The starting design is a 94-residue helical minibinder that rests its first and fourth helices against excinuclease ABC subunit C from the Bacteroidota/Chlorobiota group. Nothing here is measured: all structures and effects on binding are computed predictions.

Target sequence: MNYFTYIIQSESTEKLYIGQTNNIQNRLLQHNSDISLSTKNKGPWKILFVKGFESRTEAILPEKKLKAFKNKQRILRWIELNSP

Starting design: DKKDDKKVLKIIRKPMKKFGLGKLFKKFKKILKLLKKSKDVKKVKKKAKKFFKAMKKQIKKMKLSKKDRKKLRKAVTNMENMFKLKVIMKERQQ

In silico complex, binder last:
Amino acid sequence: MNYFTYIIQSESTEKLYIGQTNNIQNRLLQHNSDISLSTKNKGPWKILFVKGFESRTEAILPEKKLKAFKNKQRILRWIELNSP
Amino acid sequence: DKKDDKKVLKIIRKPMKKFGLGKLFKKFKKILKLLKKSKDVKKVKKKAKKFFKAMKKQIKKMKLSKKDRKKLRKAVTNMENMFKLKVIMKERQQ
Repeated sequence: MNYFTYIIQSESTEKLYIGQTNNIQNRLLQHNSDISLSTKNKGPWKILFVKGFESRTEAILPEKKLKAFKNKQRILRWIELNSP
Repeated sequence: DKKDDKKVLKIIRKPMKKFGLGKLFKKFKKILKLLKKSKDVKKVKKKAKKFFKAMKKQIKKMKLSKKDRKKLRKAVTNMENMFKLKVIMKERQQ
């Protein structure tokens, strides 16, 4: 599995960020080193959810679905239902 | 991959050693090795939870500048994230 959908949470603001990547370890380091504009100065960011997929297309679908919720509590409930 | 693991560990090690927490970093590495070899992931997750709780308690007692506390907090979060990712990958292989 080479593609990942992930949800991270700011430890300082409790805000969520939803993303997709083909290199999850490196992407998390970028978020926590304040390089990424979308998460800059809101770190540190902790993982709430990660799921791997065989294709980028498959990983984008849950990313789009989660972003469309636009509701933190609904996303958190989704994480509970979709986590092992 | 092993290349990304070395990069993450280097980024964690630097602040841990700077603040005199080298023993905690070595223990974290032992927990990662245990996870790699263990057939009982739940047991290792429990051990790691206790380790992180104890480490956070120890760090809370330290007198640190705001800037230095932020650096150390980032290192701890990177440790927790790395461990969590390794658990996810390990559980998918089982």

On the binder's first helix, Asp4, Asp5, Lys7, Val8 and Ile11 cover the target between Asn23 and Leu29. On the fourth, Leu85 sits among the target's Ile24, Gln25, Leu28, Ile47 and Val50, while binder Asn81 and Lys84 hydrogen-bond to the backbone of a target strand. Each trial is made on the best design so far, called the baseline, and its changes are carried forward only if they improve on it.

In trial 1, the E80R/M82T mutant looks like a step backward in predicted binding. Binder Glu80 lies near the like-charged target Glu11, but arginine finds no lasting partner in its place. Threonine gives up the faint touch of binder Met82 on target Gln25, and binder Lys7 leaves target Leu29. Removing an apparent repulsion does not guarantee a gain.

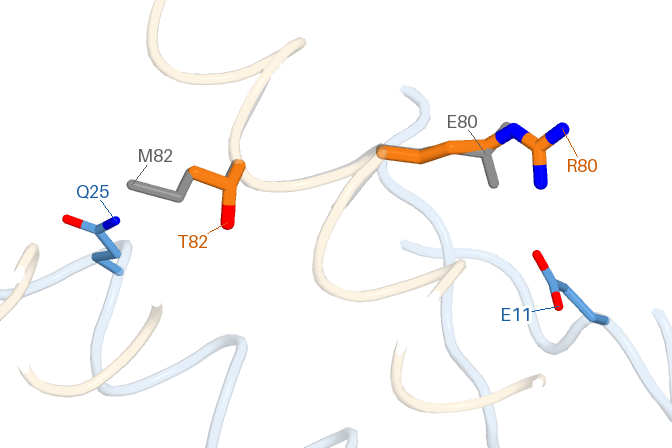
E80R and M82T near target Glu11 and Gln25, with old side chains in gray, new ones in orange and target residues in blue. In every panel, a dashed line is a polar contact in that particular model; only those that persist from model to model count as bonds in the text.

If K74L and T77K are engineered into the binder in trial 2, the target is expected to find it a looser partner. Binder Lys77 gains a salt bridge to target Glu11, but leucine at 74 trades the bridge to target Asp34 for packing on Asn32 and Pro44. Binder Lys7 again leaves target Leu29. The losses may outweigh the new charge pair.

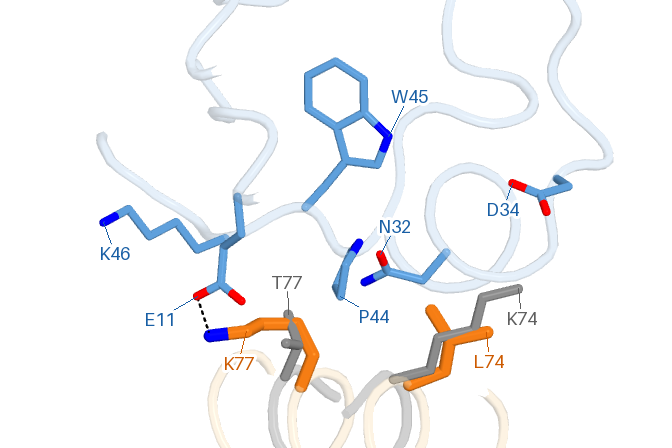
T77K and K74L with target Glu11, Asn32, Asp34 and Pro44.

If the binder takes on V8T and K74R in trial 3, its engagement with the target is predicted to be enhanced. Binder Thr8 keeps valine's packing on target Leu29 and adds a hydrogen bond to Gln25, which also gains a backbone hydrogen bond with binder Asp4. Binder Arg74 retains the salt bridge to target Asp34 and also lies against Asn32. Each change adds a contact while keeping the old one, so either may contribute. Both enter the baseline.

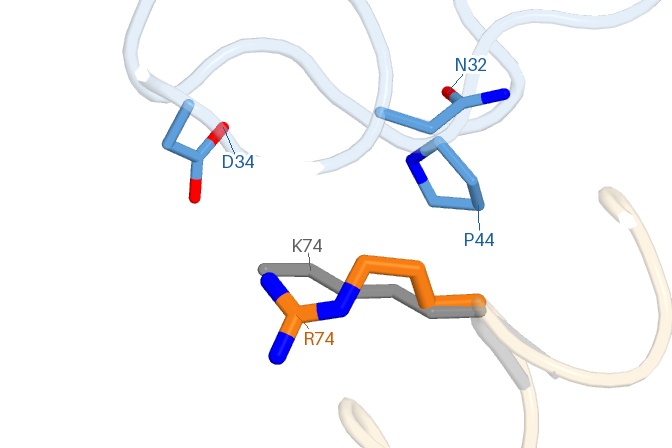
K74R with target Asn32, Asp34 and Pro44.

Under D4N and I11L in trial 4, modelled binding is worse. Binder Asn4 bonds to target Asn23 in place of Gln25, and binder Leu11 only grazes target Leu29, where isoleucine packs. Hydrogen bonds from binder Lys7 to target Asn26 and from binder Asn78 to target Asn32 also vanish, suggesting that even conservative changes can shift how the helices sit.

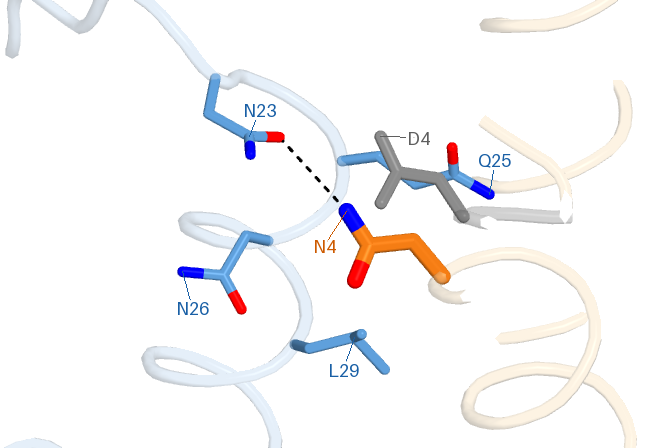
D4N with target Asn23, Gln25 and Asn26.

In trial 5, T8V with I88V likely disfavors complex formation, according to the prediction. Restoring valine at binder position 8 removes the hydroxyl that bonds to target Gln25. Binder Val88 still reaches target Val50, but binder Asp4 and Lys84 lose their bonds to target Gln25 and Ile47, respectively. The thinner hydrogen bonding is a plausible cause.

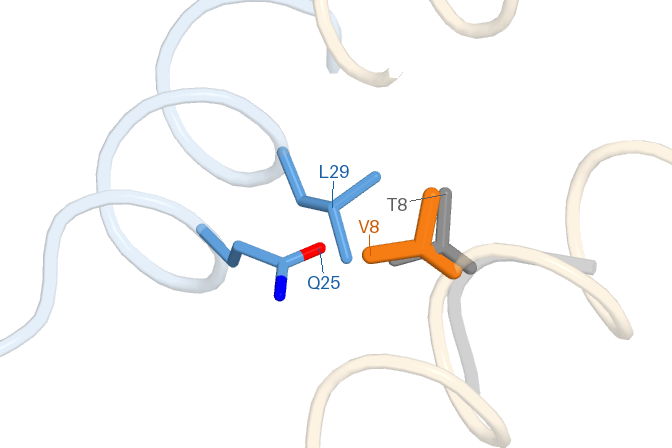
T8V with target Gln25 and Leu29.

After N78L and L85H in trial 6, the binder is predicted to hold the target far more loosely than the baseline does. The complex cannot be placed reliably, so its new contacts are unknown. Leucine cannot reproduce the bond from binder Asn78 to target Asn32, and polar histidine probably suits the largely hydrophobic site of binder Leu85 poorly.

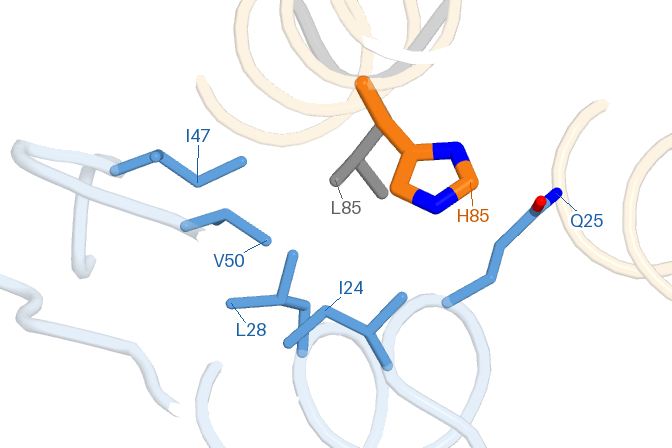
L85H, laid onto the earlier design's pose, among target Ile24, Gln25, Leu28, Ile47 and Val50.

The K7M/N81L mutant of trial 7 looks, frankly, like a large step backward in predicted binding. No dependable arrangement emerges. In the baseline, binder Lys7 bonds to target Asn26, and binder Asn81 to the backbone of target Trp45 and Ile47. Nonpolar replacements can do neither job, and might leave the strand's backbone covered but without partners.

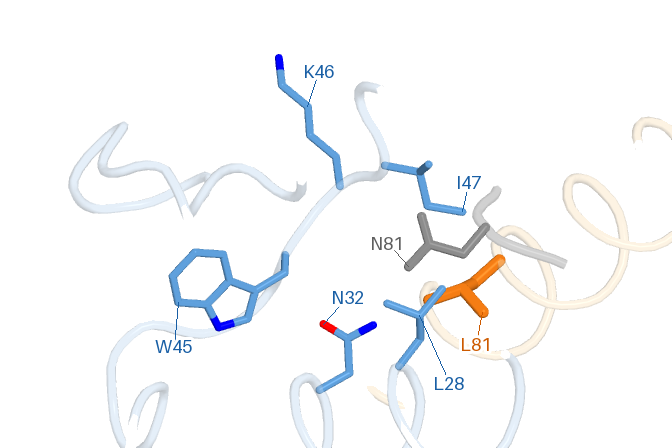
N81L with target Trp45, Lys46 and Ile47.

With K84D and R92L built into the binder in trial 8, the target is expected to find it an essentially unchanged partner. Binder position 84 exchanges its hold on target Ile47 for a salt bridge to target Lys46, against which binder Glu80 and Asn81 now also pack. Binder Leu92 keeps little of arginine's contact with target Met1. Gains and losses may cancel, and neither change is kept.

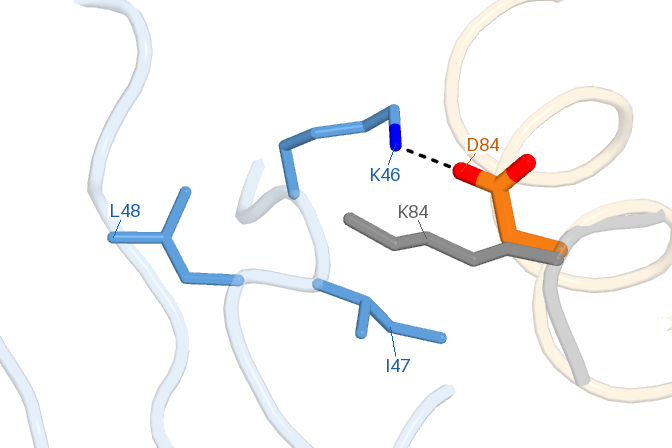
K84D with target Lys46, Ile47 and Leu48.

If the binder takes on D5Y and R74P in trial 9, its engagement is predicted to be impaired. Tyrosine loses the hydrogen bond from binder Asp5 to target Gln25. Proline abandons target Asn32 and Asp34 and merely brushes Pro44. Lacking a backbone amide hydrogen, it may also disturb the binder's fourth helix.

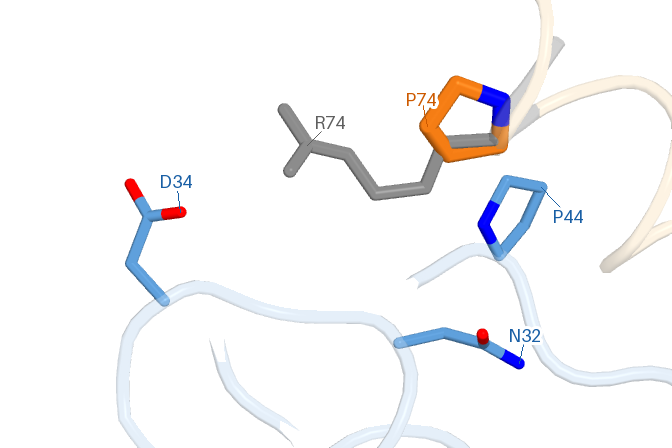
R74P with target Asn32, Asp34 and Pro44.

Under N78L and R92N in trial 10, computed binding is worse. Binder Leu78 touches target Asn32 without bonding to it, binder Asn92 scarcely reaches target Met1, and binder Lys7 and Thr8 lose their hydrogen bonds. Since N78L here permits a defined complex, L85H becomes the likelier source of the severe loss in trial 6.

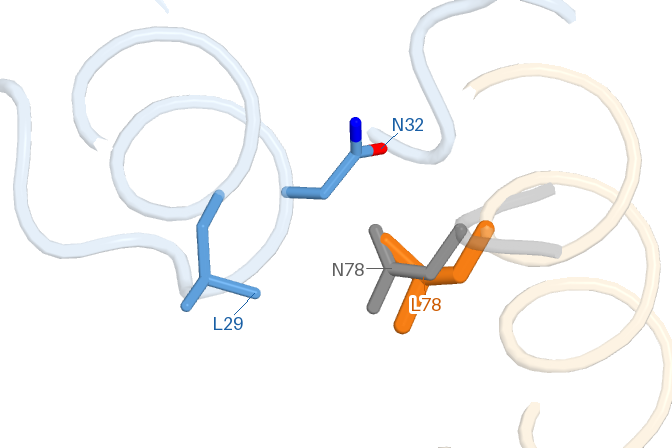
N78L with target Leu29 and Asn32.

In trial 11, T8S with L85M is predicted to disfavor complex formation. Binder Ser8 keeps the bond to target Gln25 but, without threonine's methyl group, no longer packs on Leu29. Binder Met85 retains target Ile24, Ile47 and Val50 while losing Gln25 and Leu28. Preserving polarity seems insufficient when the branched shapes are lost.

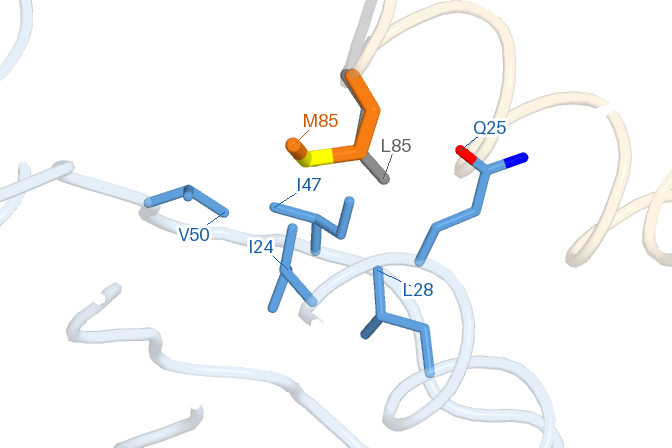
L85M among target Ile24, Gln25, Leu28, Ile47 and Val50.

After N78Y and R92A in trial 12, the modelled hold on the target is far looser than the baseline's. Local contacts explain little: binder Tyr78 packs on target Asn32 and bonds to its backbone, and binder Ala92 still meets target Met1. However, binder Lys7, Ile11 and Arg73 lose contacts, so the bulky ring may be nudging the binder out of position.

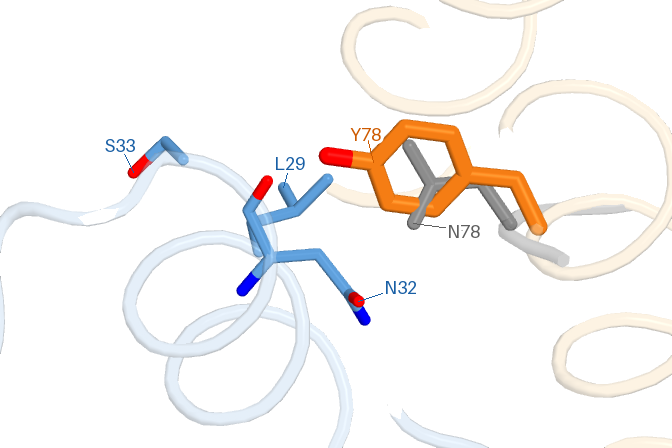
N78Y with target Leu29, Asn32 and Ser33.

In trial 13, the D4T/L85T mutant looks like a major setback for predicted binding. The small, polar binder Thr85 keeps target Ile24 and Gln25 but loses Leu28, Ile47 and Val50. Binder Thr4 packs on target Gln25 and Asn26 without the former backbone bond, and binder Lys7 and Thr8 lose their bonds too. New links from binder Arg92 to target Asn2 and Glu54 apparently cannot compensate.

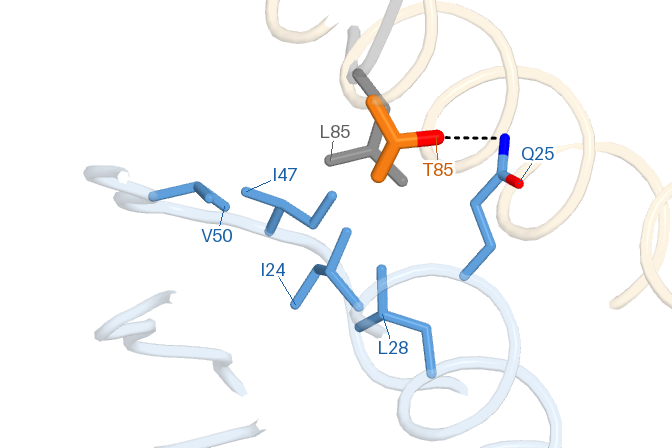
L85T among target Ile24, Gln25, Leu28, Ile47 and Val50.

If D5N and N81D are introduced in trial 14, the target is expected to find the binder a far looser partner. No reliable structure shows whether binder position 5 still bonds to target Gln25. At 81, aspartate has asparagine's shape but lacks its hydrogen-bond donor, and would probably set a negative charge against the target strand's carbonyl oxygens.

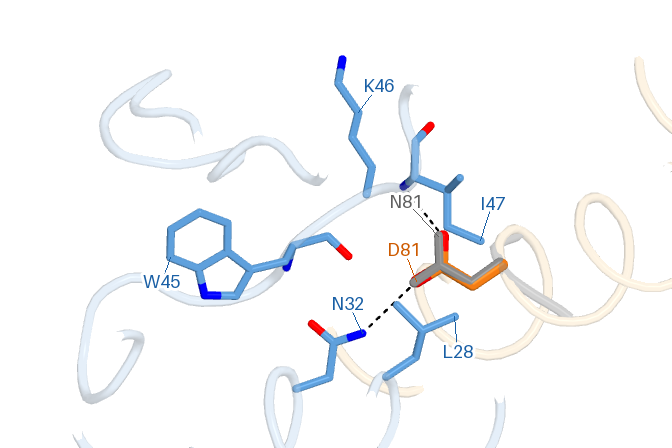
N81D with target Trp45, Lys46 and Ile47.

If the binder takes on N81D and L85P in trial 15, its predicted engagement is severely impaired. Again its placement is uncertain. Beyond the loss of the amide that bonds to the target strand, proline would remove much of leucine's packing and could kink the helix at the centre of the interface.

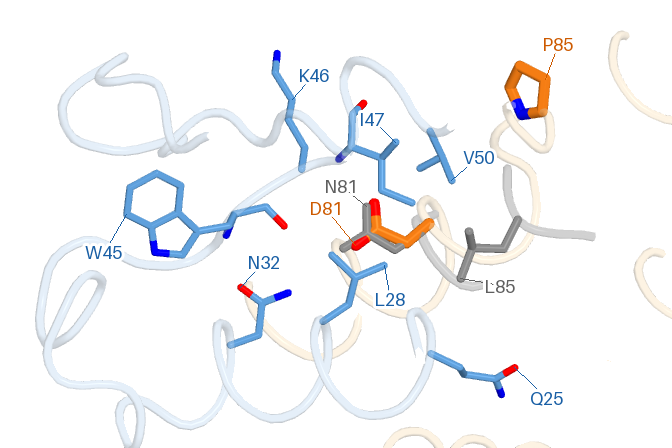
N81D and L85P, laid onto the earlier design's pose, with target Leu28, Trp45, Ile47 and Val50.

Under I11T and T77V in trial 16, modelled binding is about the same, and the baseline stands. Binder Thr11 keeps only a trace of isoleucine's contact with target Leu29. Binder Val77 loses the hydrogen bond to target Glu11 but still packs on target Glu11, Pro44 and Lys46, suggesting that shape matters more here than the hydroxyl.

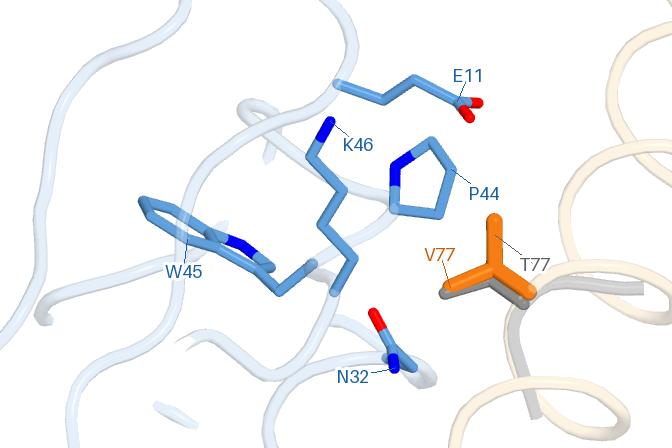
T77V with target Glu11, Pro44 and Lys46.

In trial 17, N81I with K84M is predicted to disfavor complex formation strongly. Neither new side chain can bond to the target backbone at Trp45 or Ile47, and no trustworthy complex results. Every replacement of binder Asn81 has ended this way, which points to its amide, although each comes with a second change.

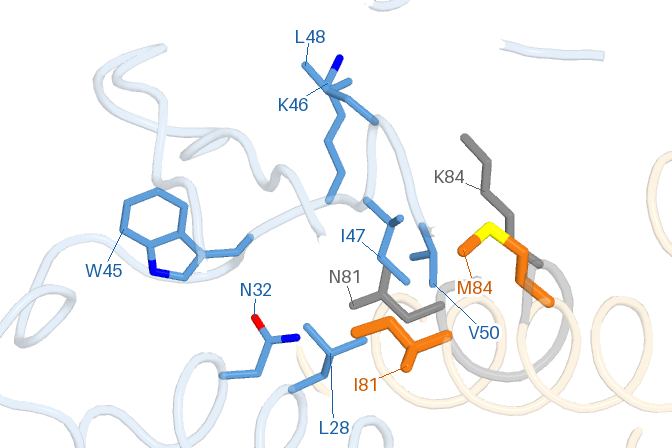
N81I and K84M with target Trp45, Lys46, Ile47 and Leu48.

After D1S and I88Y in trial 18, the binder is predicted to hold the target more tightly than the baseline does. Binder Tyr88 keeps isoleucine's contact with target Val50, extends over Lys51 and bonds to the backbone of Gly52. Binder Ser1 just brushes target Gln25, where aspartate has no lasting contact, and binder Asp4 loses its backbone bond. Tyrosine seems the likelier contributor, though it is not tested alone. Both changes are carried forward.

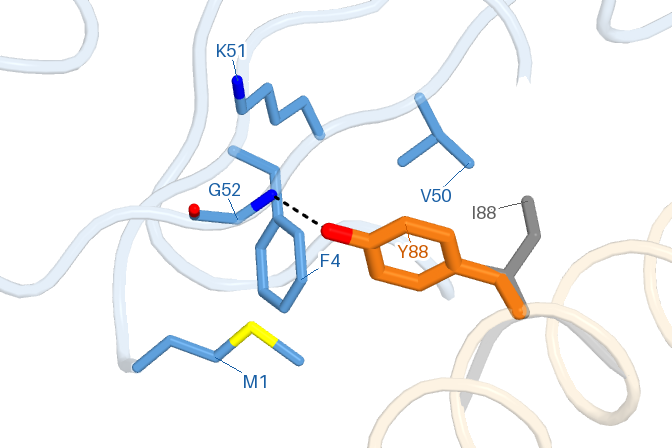
I88Y with target Val50, Lys51 and Gly52.

In trial 19, the K46R/M82L mutant looks like a wash in predicted binding. Binder position 46, on the third helix, makes no sustained contact as lysine or arginine, and binder Leu82 skims target Gln25 much as methionine does. Both appear peripheral, and neither change is kept.

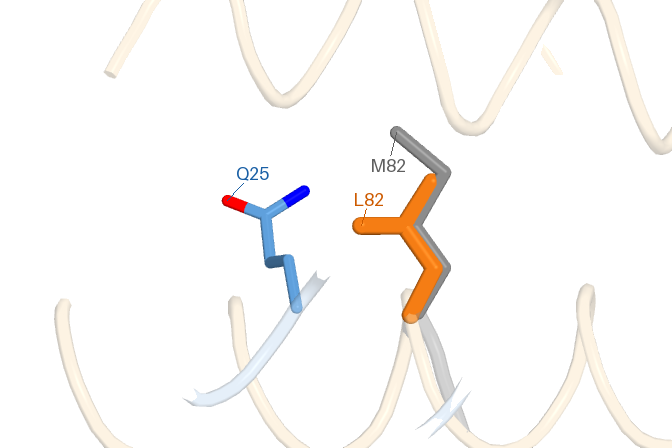
M82L with target Gln25.

The best design overall comes from trial 18 and carries D1S, V8T, K74R and I88Y. Its interface is modelled with confidence, and its predicted binding is far better than that of the starting design.

Final design: SKKDDKKTLKIIRKPMKKFGLGKLFKKFKKILKLLKKSKDVKKVKKKAKKFFKAMKKQIKKMKLSKKDRKKLRRAVTNMENMFKLKVYMKERQQ

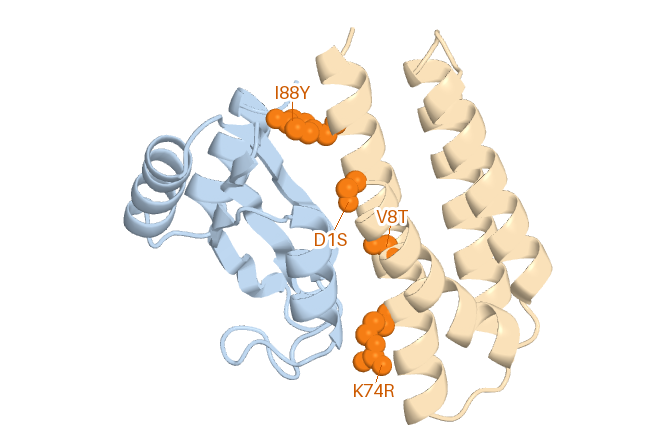
The final complex, with the target in pale blue, the binder in pale orange and side chains that differ from the start as orange spheres.

Against this target, the predictions favor an interface centred on binder positions 81 and 85: an asparagine to pair with the backbone of target Trp45 and Ile47, and a leucine to fill the hydrophobic site between the target's helix and strand. Around these, they favor arginine at binder position 74 for target Asp34 and Asn32, asparagine at 78 for target Asn32, and tyrosine at 88 to reach from target Val50 to Gly52. On the binder's first helix, the favored Asp5 and Lys7 bond to target Gln25 and Asn26. Binder Thr8 packs on target Leu29, although its bond to Gln25 is not evident in the final complex. Binder position 77 appears to accept threonine or valine, and position 84 may trade its backbone bond for a salt bridge.

Because the changes come in pairs, these assignments remain inferences. The predictions argue against nonpolar or acidic residues at binder position 81, polar or unbranched ones at 85, leucine or a large ring at 78, proline in the fourth helix, and loss of the positive charge facing target Asp34.